# Designing a nanobody against a Chloroflexota DUF59 protein

Target, a DUF59 domain-containing protein from Chloroflexota: MDRDQLQKDVIKRLQSVIDPETGVDIVRMRLIQDITIDDEGNICYVFKPSSPLCPIAVPLALSIMRAISEVPGIMRQKIEVKEYSQAEALTELLQNLFKI

Starting nanobody (both chains are numbered sequentially): EVQLVESGGGLVQPGGSLRLSCAASGFISGIVSRAWFRQAPGKEREFVAESWLGGITNYGASVVGRFTMSRDDSKNTVYLQMNSLRAEDTAVYYCAARDLLDYYLRFDYWGQGTLVTVSS

Predicted starting complex, target first:
Amino acid sequence: MDRDQLQKDVIKRLQSVIDPETGVDIVRMRLIQDITIDDEGNICYVFKPSSPLCPIAVPLALSIMRAISEVPGIMRQKIEVKEYSQAEALTELLQNLFKI
Amino acid sequence: EVQLVESGGGLVQPGGSLRLSCAASGFISGIVSRAWFRQAPGKEREFVAESWLGGITNYGASVVGRFTMSRDDSKNTVYLQMNSLRAEDTAVYYCAARDLLDYYLRFDYWGQGTLVTVSS
């Protein structure tokens, strides 16, 4: 697989995810960092909400995970949540909703 | 279908407290969050609080520190404890919920509203 092309595809798909409070896509807002993709289509990335108390962090994280899951070639995701007051709880919620 | 019914609104003096309730009934298995919004006369609807499955809770900037959201899962009911009330908290308060099946996670369900008046 072409990992560089797959990463470009992921970034392009994430540009369609819009923060409803700003009207700006989350890539421009720099909410996604440290994307890595292996040869098996496993993606790891960091989600950093715009503030530690971001009231829309949960629906944004869900939208991000759904958007990435729709990119052909992506098999599994690991999201790490940083600089959010409820980061551990959000990580657990996302793992429970996307497991099985 | 999901139905949400608010109660507990009324007249209260500035600095006082009031507790709102929102009971949910119907086909609630897909509900992933419960929320409170409010709308004062002549103003746009304002986010107040939201509680997600797993316990994540968020508050609007105008109410953080004064309002607390809680839940009683045995009654399918969420509460909004409003303390240190001010005249600007006067509004109709609405309960809302998001369904996981909605791809965009919109608030698909809304209650009828309960009026809170903060006045001397």
């Amino acid at each position: 697989m072409d990992r560089d092309q797959l990463q470009k595809d992921v970034i392009k798909r994430l540009q369609s995810v819009i923060d409803p409070e700003t009207g700006v896509d989350i890539v421009r807002m720099r909410l996604i960092q440290d994307i890595t993709i292996d040869d098996e289509g496993n993606i790891c990335y960091v989600f950093k909400p715009s503030s530690p108390l971001c009231p829309i962090a949960v629906p944004l994280a869900l939208s991000i995970m759904r958007a990435i899951s729709e990119v052909p070639g992506i098999m599994r995701q690991k999201i790490e949540v940083k600089e959010y007051s409820q980061a551990e709880a959000l990580t657990e919620l996302l793992q429970n909703l996307f497991k099985i | 279908e999901v139905q949400l019914v608010e109660s507990g609104g009324g007249l209260v003096q500035p600095g006082g407290s009031l507790r709102l309730s929102c009971a949910a009934s119907g086909f609630i298995s897909g509900i992933v969050s419960r929320a409170w919004f409010r709308q004062a006369p002549g103003k746009e609807r304002e986010f107040v609080a939201e509680s997600w499955l797993g316990g994540i809770t968020n508050y609007g900037a105008s109410v953080v520190g004064r309002f607390t959201m809680s839940r009683d899962d045995s009654k399918n009911t969420v509460y909004l404890q409003m303390n240190s009330l001010r005249a600007e908290d006067t509004a109709v308060y609405y309960c809302a919920a998001r369904d996981l099946l909605d791809y965009y996670l919109r608030f698909d369900y809304w209650g009828q509203g309960t009026l809170v008046t903060v006045s001397s």

Every structure and binding outcome below was computed, not measured.

## 1. G55Y+Y104G+L105Y

Swapping in G55Y+Y104G+L105Y gave a stronger predicted binder than the start, and this mutant became the incumbent. In CDR2, G55 had only grazed target Q86, whereas Y55 packed against the target's helical E92, L93 and N96 and hydrogen-bonded to N96. In CDR3, Y105 kept the leucine's contact with target P59, traded L62 for P20 and hydrogen-bonded to S63. Position 104 made little contact either way.

The pose shifted, bringing binder L53 onto target L93 and L97, and binder V32 onto L97. Tyrosine's combination of ring and hydroxyl plausibly suited both partly polar sites, though no swap was isolated.

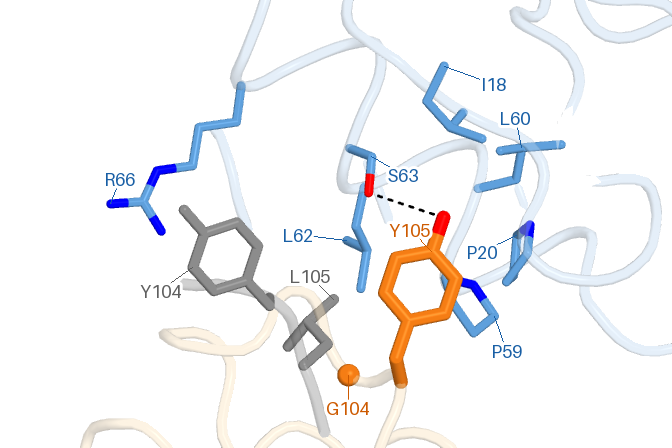
L105Y and Y104G near target P20, P59, L62 and S63, with old side chains gray, new ones orange and target residues blue. Here and below, any dashes link polar atoms that lie close in one sampled model; the discussion ignores those that don't recur across predictions.

## 2. I56L+Y103Q

The I56L+Y103Q mutant's predicted binding paralleled the incumbent's, so it was not kept. In CDR2, L56 retained target Q86 and exchanged A89 and L90 for V58. In CDR3, Q103 lost the tyrosine's packing on target S63 and R66 and merely brushed R13. Either that ring was dispensable or other changes compensated, such as binder W52 reaching target L62.

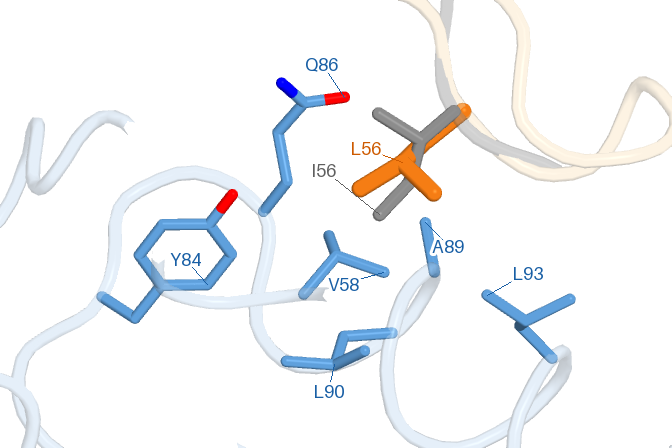
I56L among target V58, Q86, A89 and L90.

## 3. Y55W+Y105R

Y55W+Y105R was predicted to weaken binding sharply. No reliable pose emerged, so the new contacts were unknown. Both tyrosines had packed and hydrogen-bonded to the target. Tryptophan may have been too bulky, or arginine poorly suited to the surface around target P59.

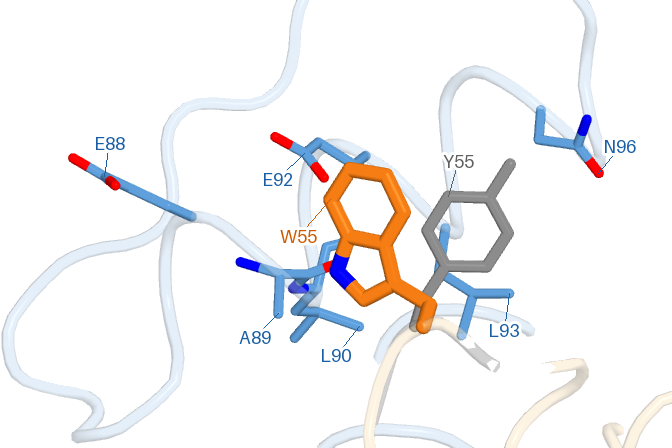
Y55W laid onto the incumbent's pose, beside target E92, L93 and N96.

## 4. Y55L+R98Y

In the model, Y55L+R98Y left the binder much worse at binding. L55 still packed on target E92 and L93 but lost N96, for which it had no hydrogen-bonding group. That may have mattered, but CDR3 changed too: R98 had skimmed target P59, and Y98 found no lasting contact.

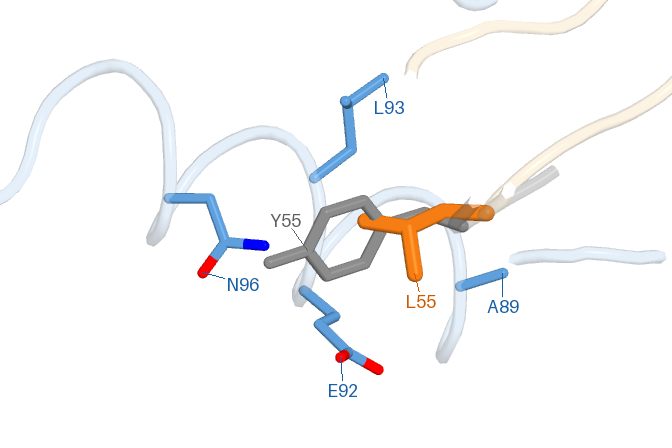
Y55L beside target E92, L93 and N96.

## 5. L53H+I56V+G104N

The modelled grip of L53H+I56V+G104N loosened greatly. Binder L53 had covered target L93 and L97, while the more polar histidine only grazed L97, a plausible cost on a greasy patch. V56 kept target A89 and L90 and gained V58 but lost Q86, as did binder N58. N104 made no stable contact.

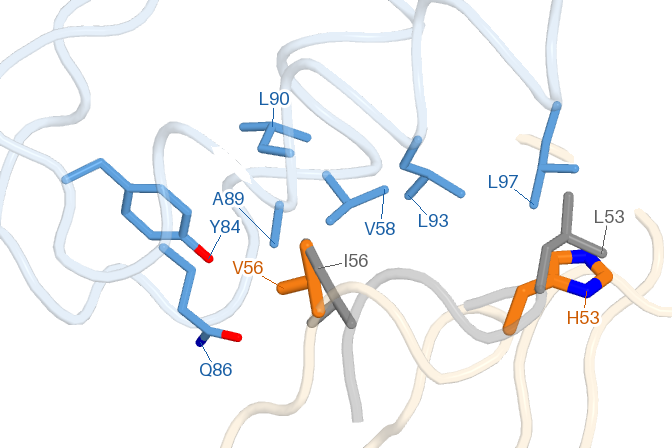
I56V and L53H with target V58, A89, L90, L93 and L97.

## 6. L53V+Y105Q

With L53V+Y105Q, predicted binding ended up much like the incumbent's, which stayed. V53 kept target L93 but not L97. Q105 replaced the tyrosine's contacts with a hydrogen bond to the target's P59 backbone and packing on S63.

The pose shifted, and binder Y55 lost its E92 and L93 packing and its N96 hydrogen bond. New packing by binder W52, I56 and N58, on target L62, V58 and P55 respectively, may have compensated.

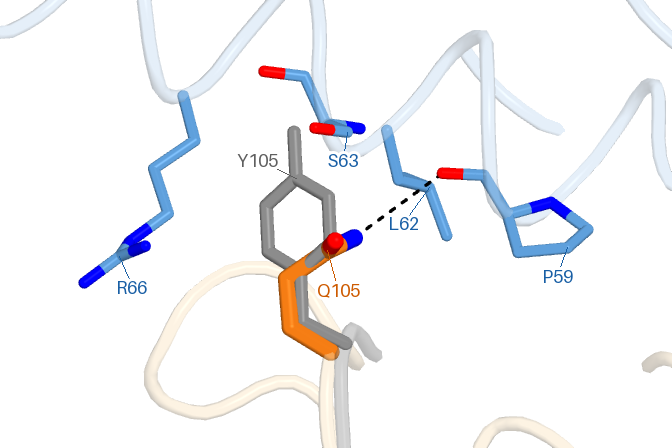
Y105Q near target P59 and S63, with the old binder laid onto the new pose.

## 7. Y55G+Y103R

Y55G+Y103R fell far short of the incumbent in predicted binding. Glycine gave up the tyrosine's hold on target E92, L93 and N96, and R103 found no steady partner where Y103 had packed on target S63 and R66. As the pose moved, binder L53 left target L93 and L97, suggesting that Y55 had helped seat its neighbour.

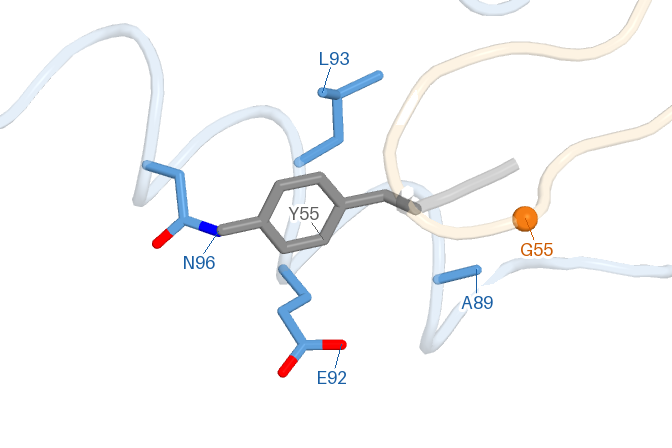
Y55G beside target E92, L93 and N96.

## 8. L53V+Y55S

L53V+Y55S was computed to weaken binding greatly. The pose shifted, with V53 only grazing target L93 and S55 only grazing Q86 and A89. Since L53V had been tolerated in mutant 6, Y55S was the likelier culprit. Serine offered a hydroxyl without tyrosine's reach or packing surface.

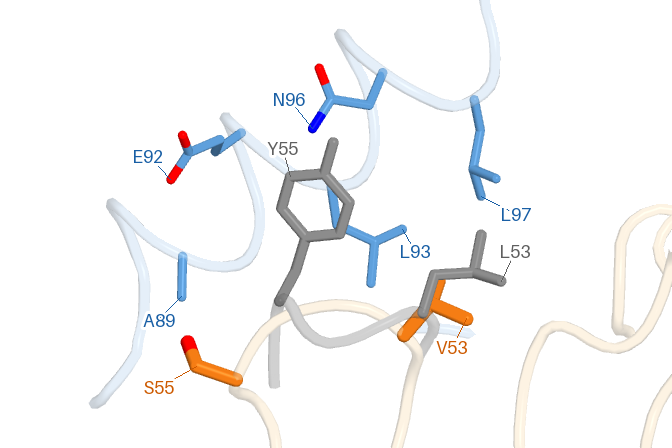
Y55S and L53V facing target A89, E92, L93, N96 and L97.

## 9. Y55V+N58R

Y55V+N58R appeared in the model to leave the binder worse at binding. V55 packed on target A89 and L93 but missed E92 and N96. In CDR2, R58 traded asparagine's hydrogen bond to target Q86 for packing on target P55. Both swaps removed a hydrogen bond, and either could have been responsible.

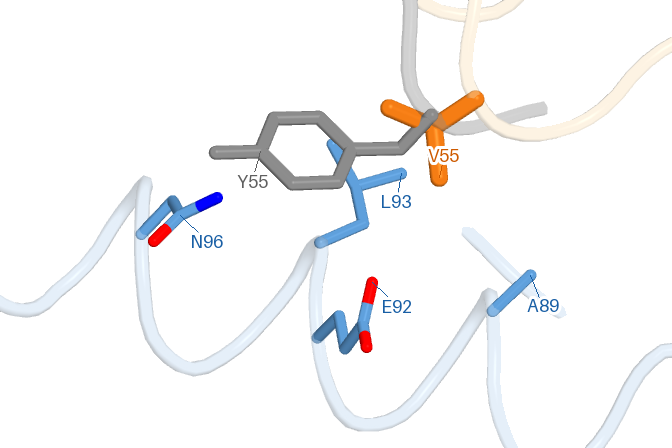
Y55V beside target A89, E92, L93 and N96.

## 10. L100R+G104E

The predicted grip of L100R+G104E loosened. L100 in CDR3 had packed on target L62, and neither new charged side chain found a stable partner. Across the interface, binder V32 and L53 lost target L97, and binder Y55 lost its hydrogen bond to N96. Leucine was probably the better match for the nonpolar L62.

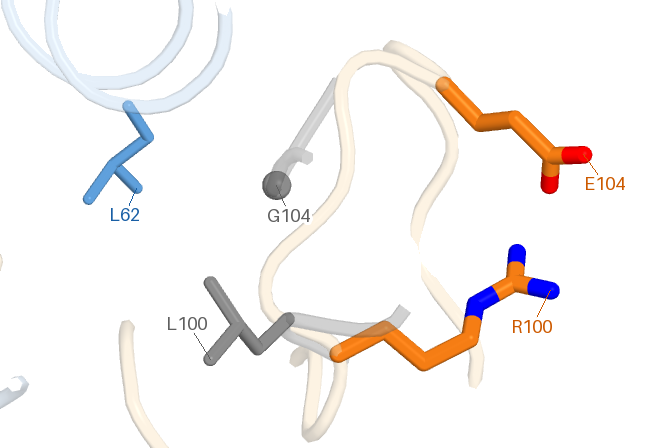
L100R and G104E shown with target L62.

## 11. I56L+T57Q

Swapping in I56L+T57Q produced a stronger predicted binder and a new incumbent. L56 kept target Q86, A89 and L90 and added V58, perhaps because leucine's branching fitted this largely nonpolar site better. Where T57 had brushed target Q86, Q57 made a backbone hydrogen bond to it. Binder V32 lost target L97.

I56L had been neutral alongside Y103Q, so the gain could have come from T57Q, from keeping Y103, or from the combination.

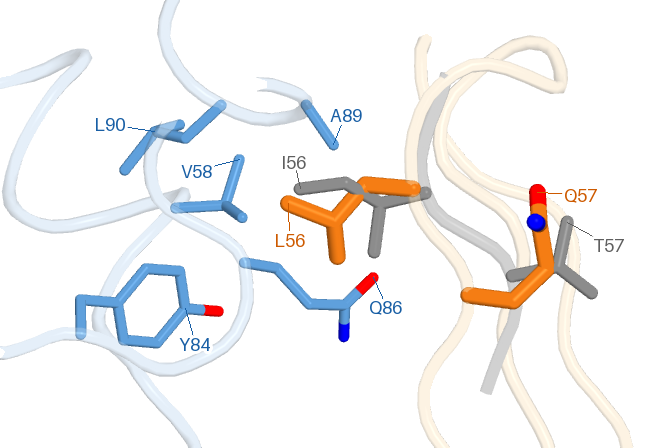
I56L and T57Q near target V58, Q86, A89 and L90.

## 12. L100T+L101A

L100T+L101A underperformed the incumbent badly in predicted binding. T100 lost the packing on target L62, and A101, replacing a leucine with no steady contact, only skimmed P59 and L62. The pose shifted, breaking the contacts of binder N58 with target Q86, Y103 with R66 and Y105 with P20. The leucines may have supported CDR3's shape.

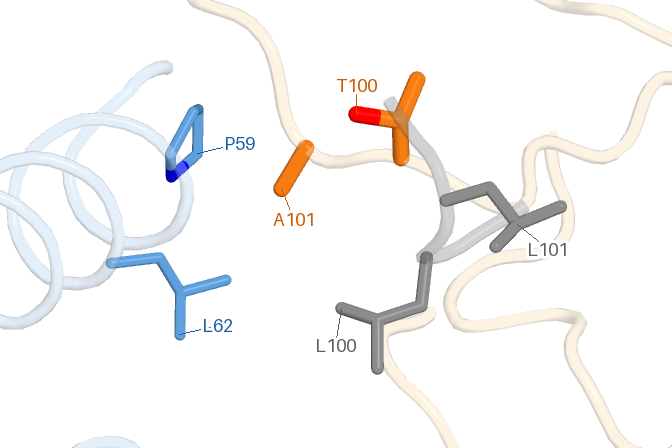
L101A and L100T near target P59 and L62, with the old binder laid onto the new pose.

## 13. W52V+L100D

W52V+L100D was predicted to weaken binding severely, and no trustworthy pose was found. W52 in CDR2 had spanned target V58, P59 and L93, an area probably too broad for valine. Aspartate also put a charge where leucine had met target L62.

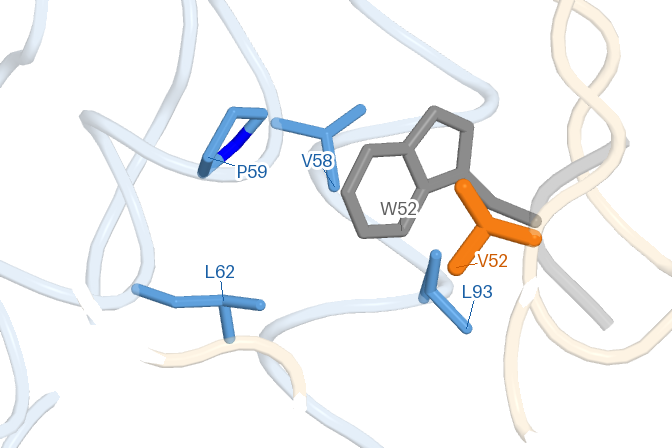
W52V with target V58, P59, L62 and L93.

## 14. L53Q+R98S

In the model, L53Q+R98S left the binder far worse at binding. There was no dependable pose to inspect. Glutamine presumably suited target L93 and L97 less well than leucine. R98 had made little target contact, though it might have supported CDR3.

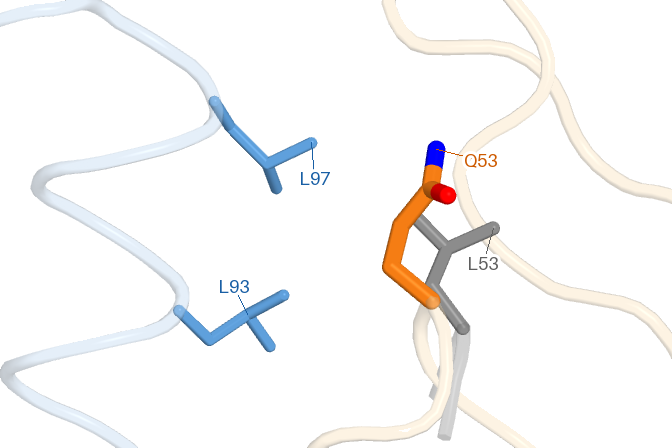
L53Q with target L93 and L97.

## 15. V32F+L53W+L100D

The computed grip of V32F+L53W+L100D loosened drastically. Again the pose was unresolved. Binder V32 in CDR1 and L53 both lay by target L97, so enlarging them together may have crowded it. L100D, shared with mutant 13, was an equally plausible cause.

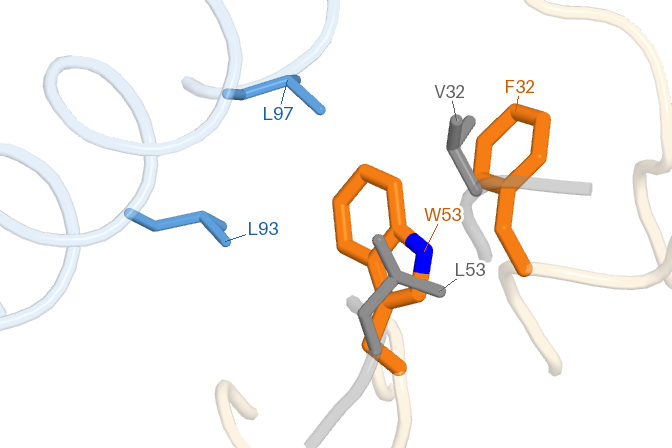
L53W and V32F with target L93 and L97.

## 16. Q57I+R98F+Y103R

Swapping in Q57I+R98F+Y103R gave a much weaker predicted binder. The replaced residues had engaged target Q86, P59 (faintly), and S63 and R66, respectively. Without a credible pose, the contacts could not explain the loss, although every mutant that replaced binder R98 had fared badly.

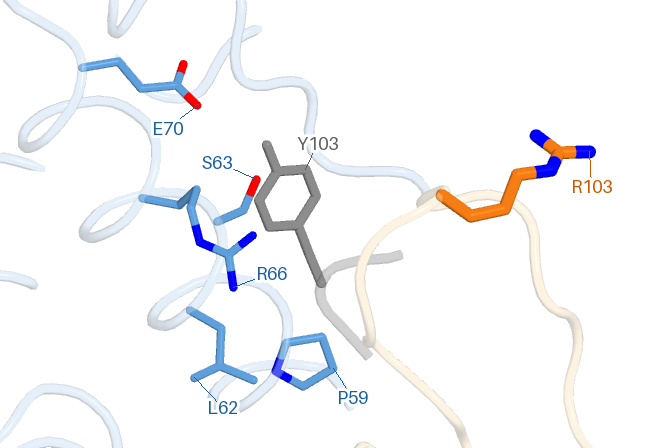
Y103R laid onto the incumbent's pose, near target S63, R66 and E70.

## 17. L56M+Y103R

L56M+Y103R lagged far behind the incumbent in predicted binding. M56 kept all the leucine's partners and added target Y84, while binder L100 gained a backbone hydrogen bond to target R66. R103 lost the tyrosine's packing on target S63 and R66 and found no replacement. An unpaired charge may have cost something, but the contacts hardly explained so large a drop.

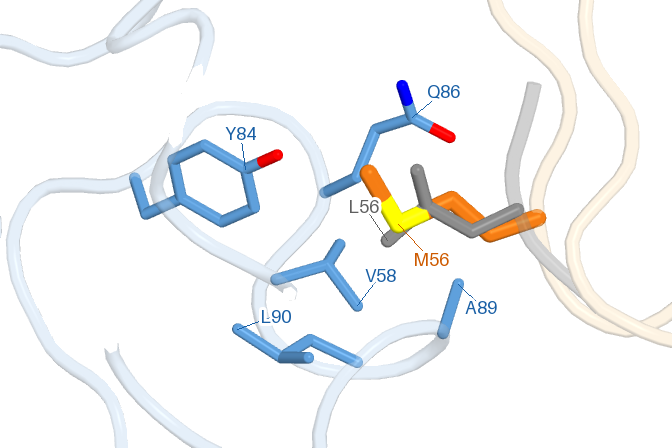
L56M among target V58, Y84, Q86, A89 and L90.

## 18. Y103R+D108A

Y103R+D108A was predicted to strengthen binding and became the incumbent. This time R103 formed a salt bridge with target E70 and a backbone hydrogen bond to S63, despite lying near the like-charged R66. Binder L101 and D102 gained backbone hydrogen bonds to R66, and binder W52 reached target L62. Binder Y105 left target P20 and P59.

Position 108 in CDR3 had no steady target contact before or after. Since the other Y103R mutants had all lost ground, removing D108 may have let the loop present arginine to E70, but D108A was never tested alone.

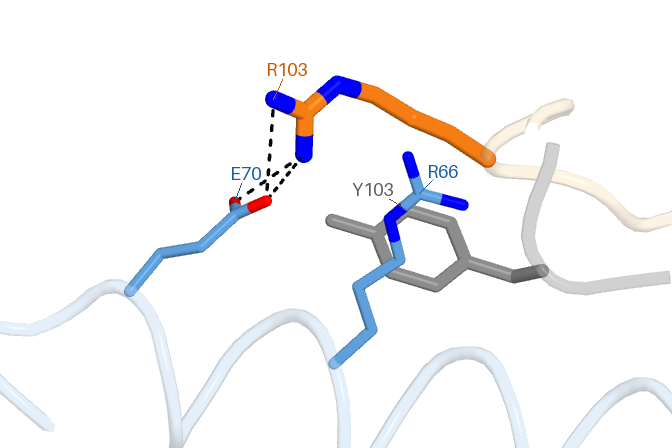
Y103R with target R66 and E70, with the old binder laid onto the new pose.

## 19. W52L+R103D

W52L+R103D appeared in the model to leave the binder far worse at binding. It yielded no convincing pose. Leucine probably could not match tryptophan's coverage of target V58, P59, L62 and L93, and aspartate would be expected to repel target E70.

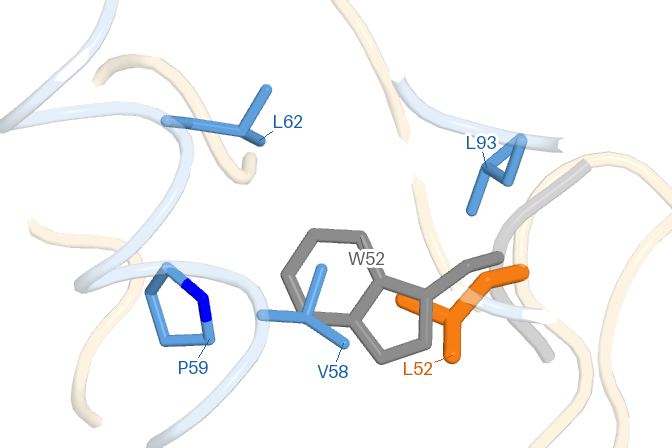
W52L with target V58, P59, L62 and L93.

## The best design and what the target wants

Mutant 18 was best overall, with a confidently modelled interface and far better predicted binding than the start. It carried G55Y+I56L+T57Q+Y103R+Y104G+L105Y+D108A.

Final sequence: EVQLVESGGGLVQPGGSLRLSCAASGFISGIVSRAWFRQAPGKEREFVAESWLGYLQNYGASVVGRFTMSRDDSKNTVYLQMNSLRAEDTAVYYCAARDLLDRGYRFAYWGQGTLVTVSS

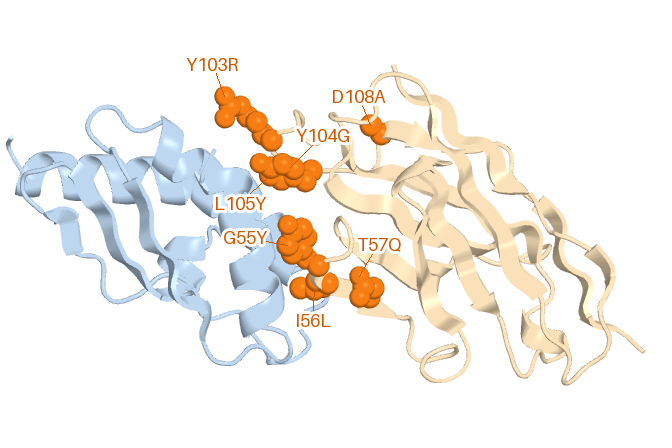
The final complex, with the target pale blue, the binder pale orange and side chains that differ from the start as orange spheres.

Because swaps always came in groups, individual preferences remain inferences. The predictions favored a hydrophobic CDR2 with polar edges: a broad aromatic at binder 52 over target V58, P59, L62 and L93; an aliphatic residue at 53 near L97; tyrosine at 55 against E92, L93 and N96; and leucine at 56 by V58, A89 and L90. Binder Q57, through a backbone bond, and N58 held target Q86.

In CDR3, they favored backbone hydrogen bonds from binder 101 and 102 to target R66, and arginine at 103 paired with E70, seen only alongside A108. Tyrosine at binder 105 ended up on target L62 and S63, though glutamine was tolerated in one pairing.

The predictions argued against shrinking binder W52, replacing Y55, putting polar or very bulky residues at 53, or placing an acid at 103. They also favored keeping binder R98 and L100, even though neither was a main contact in the final model.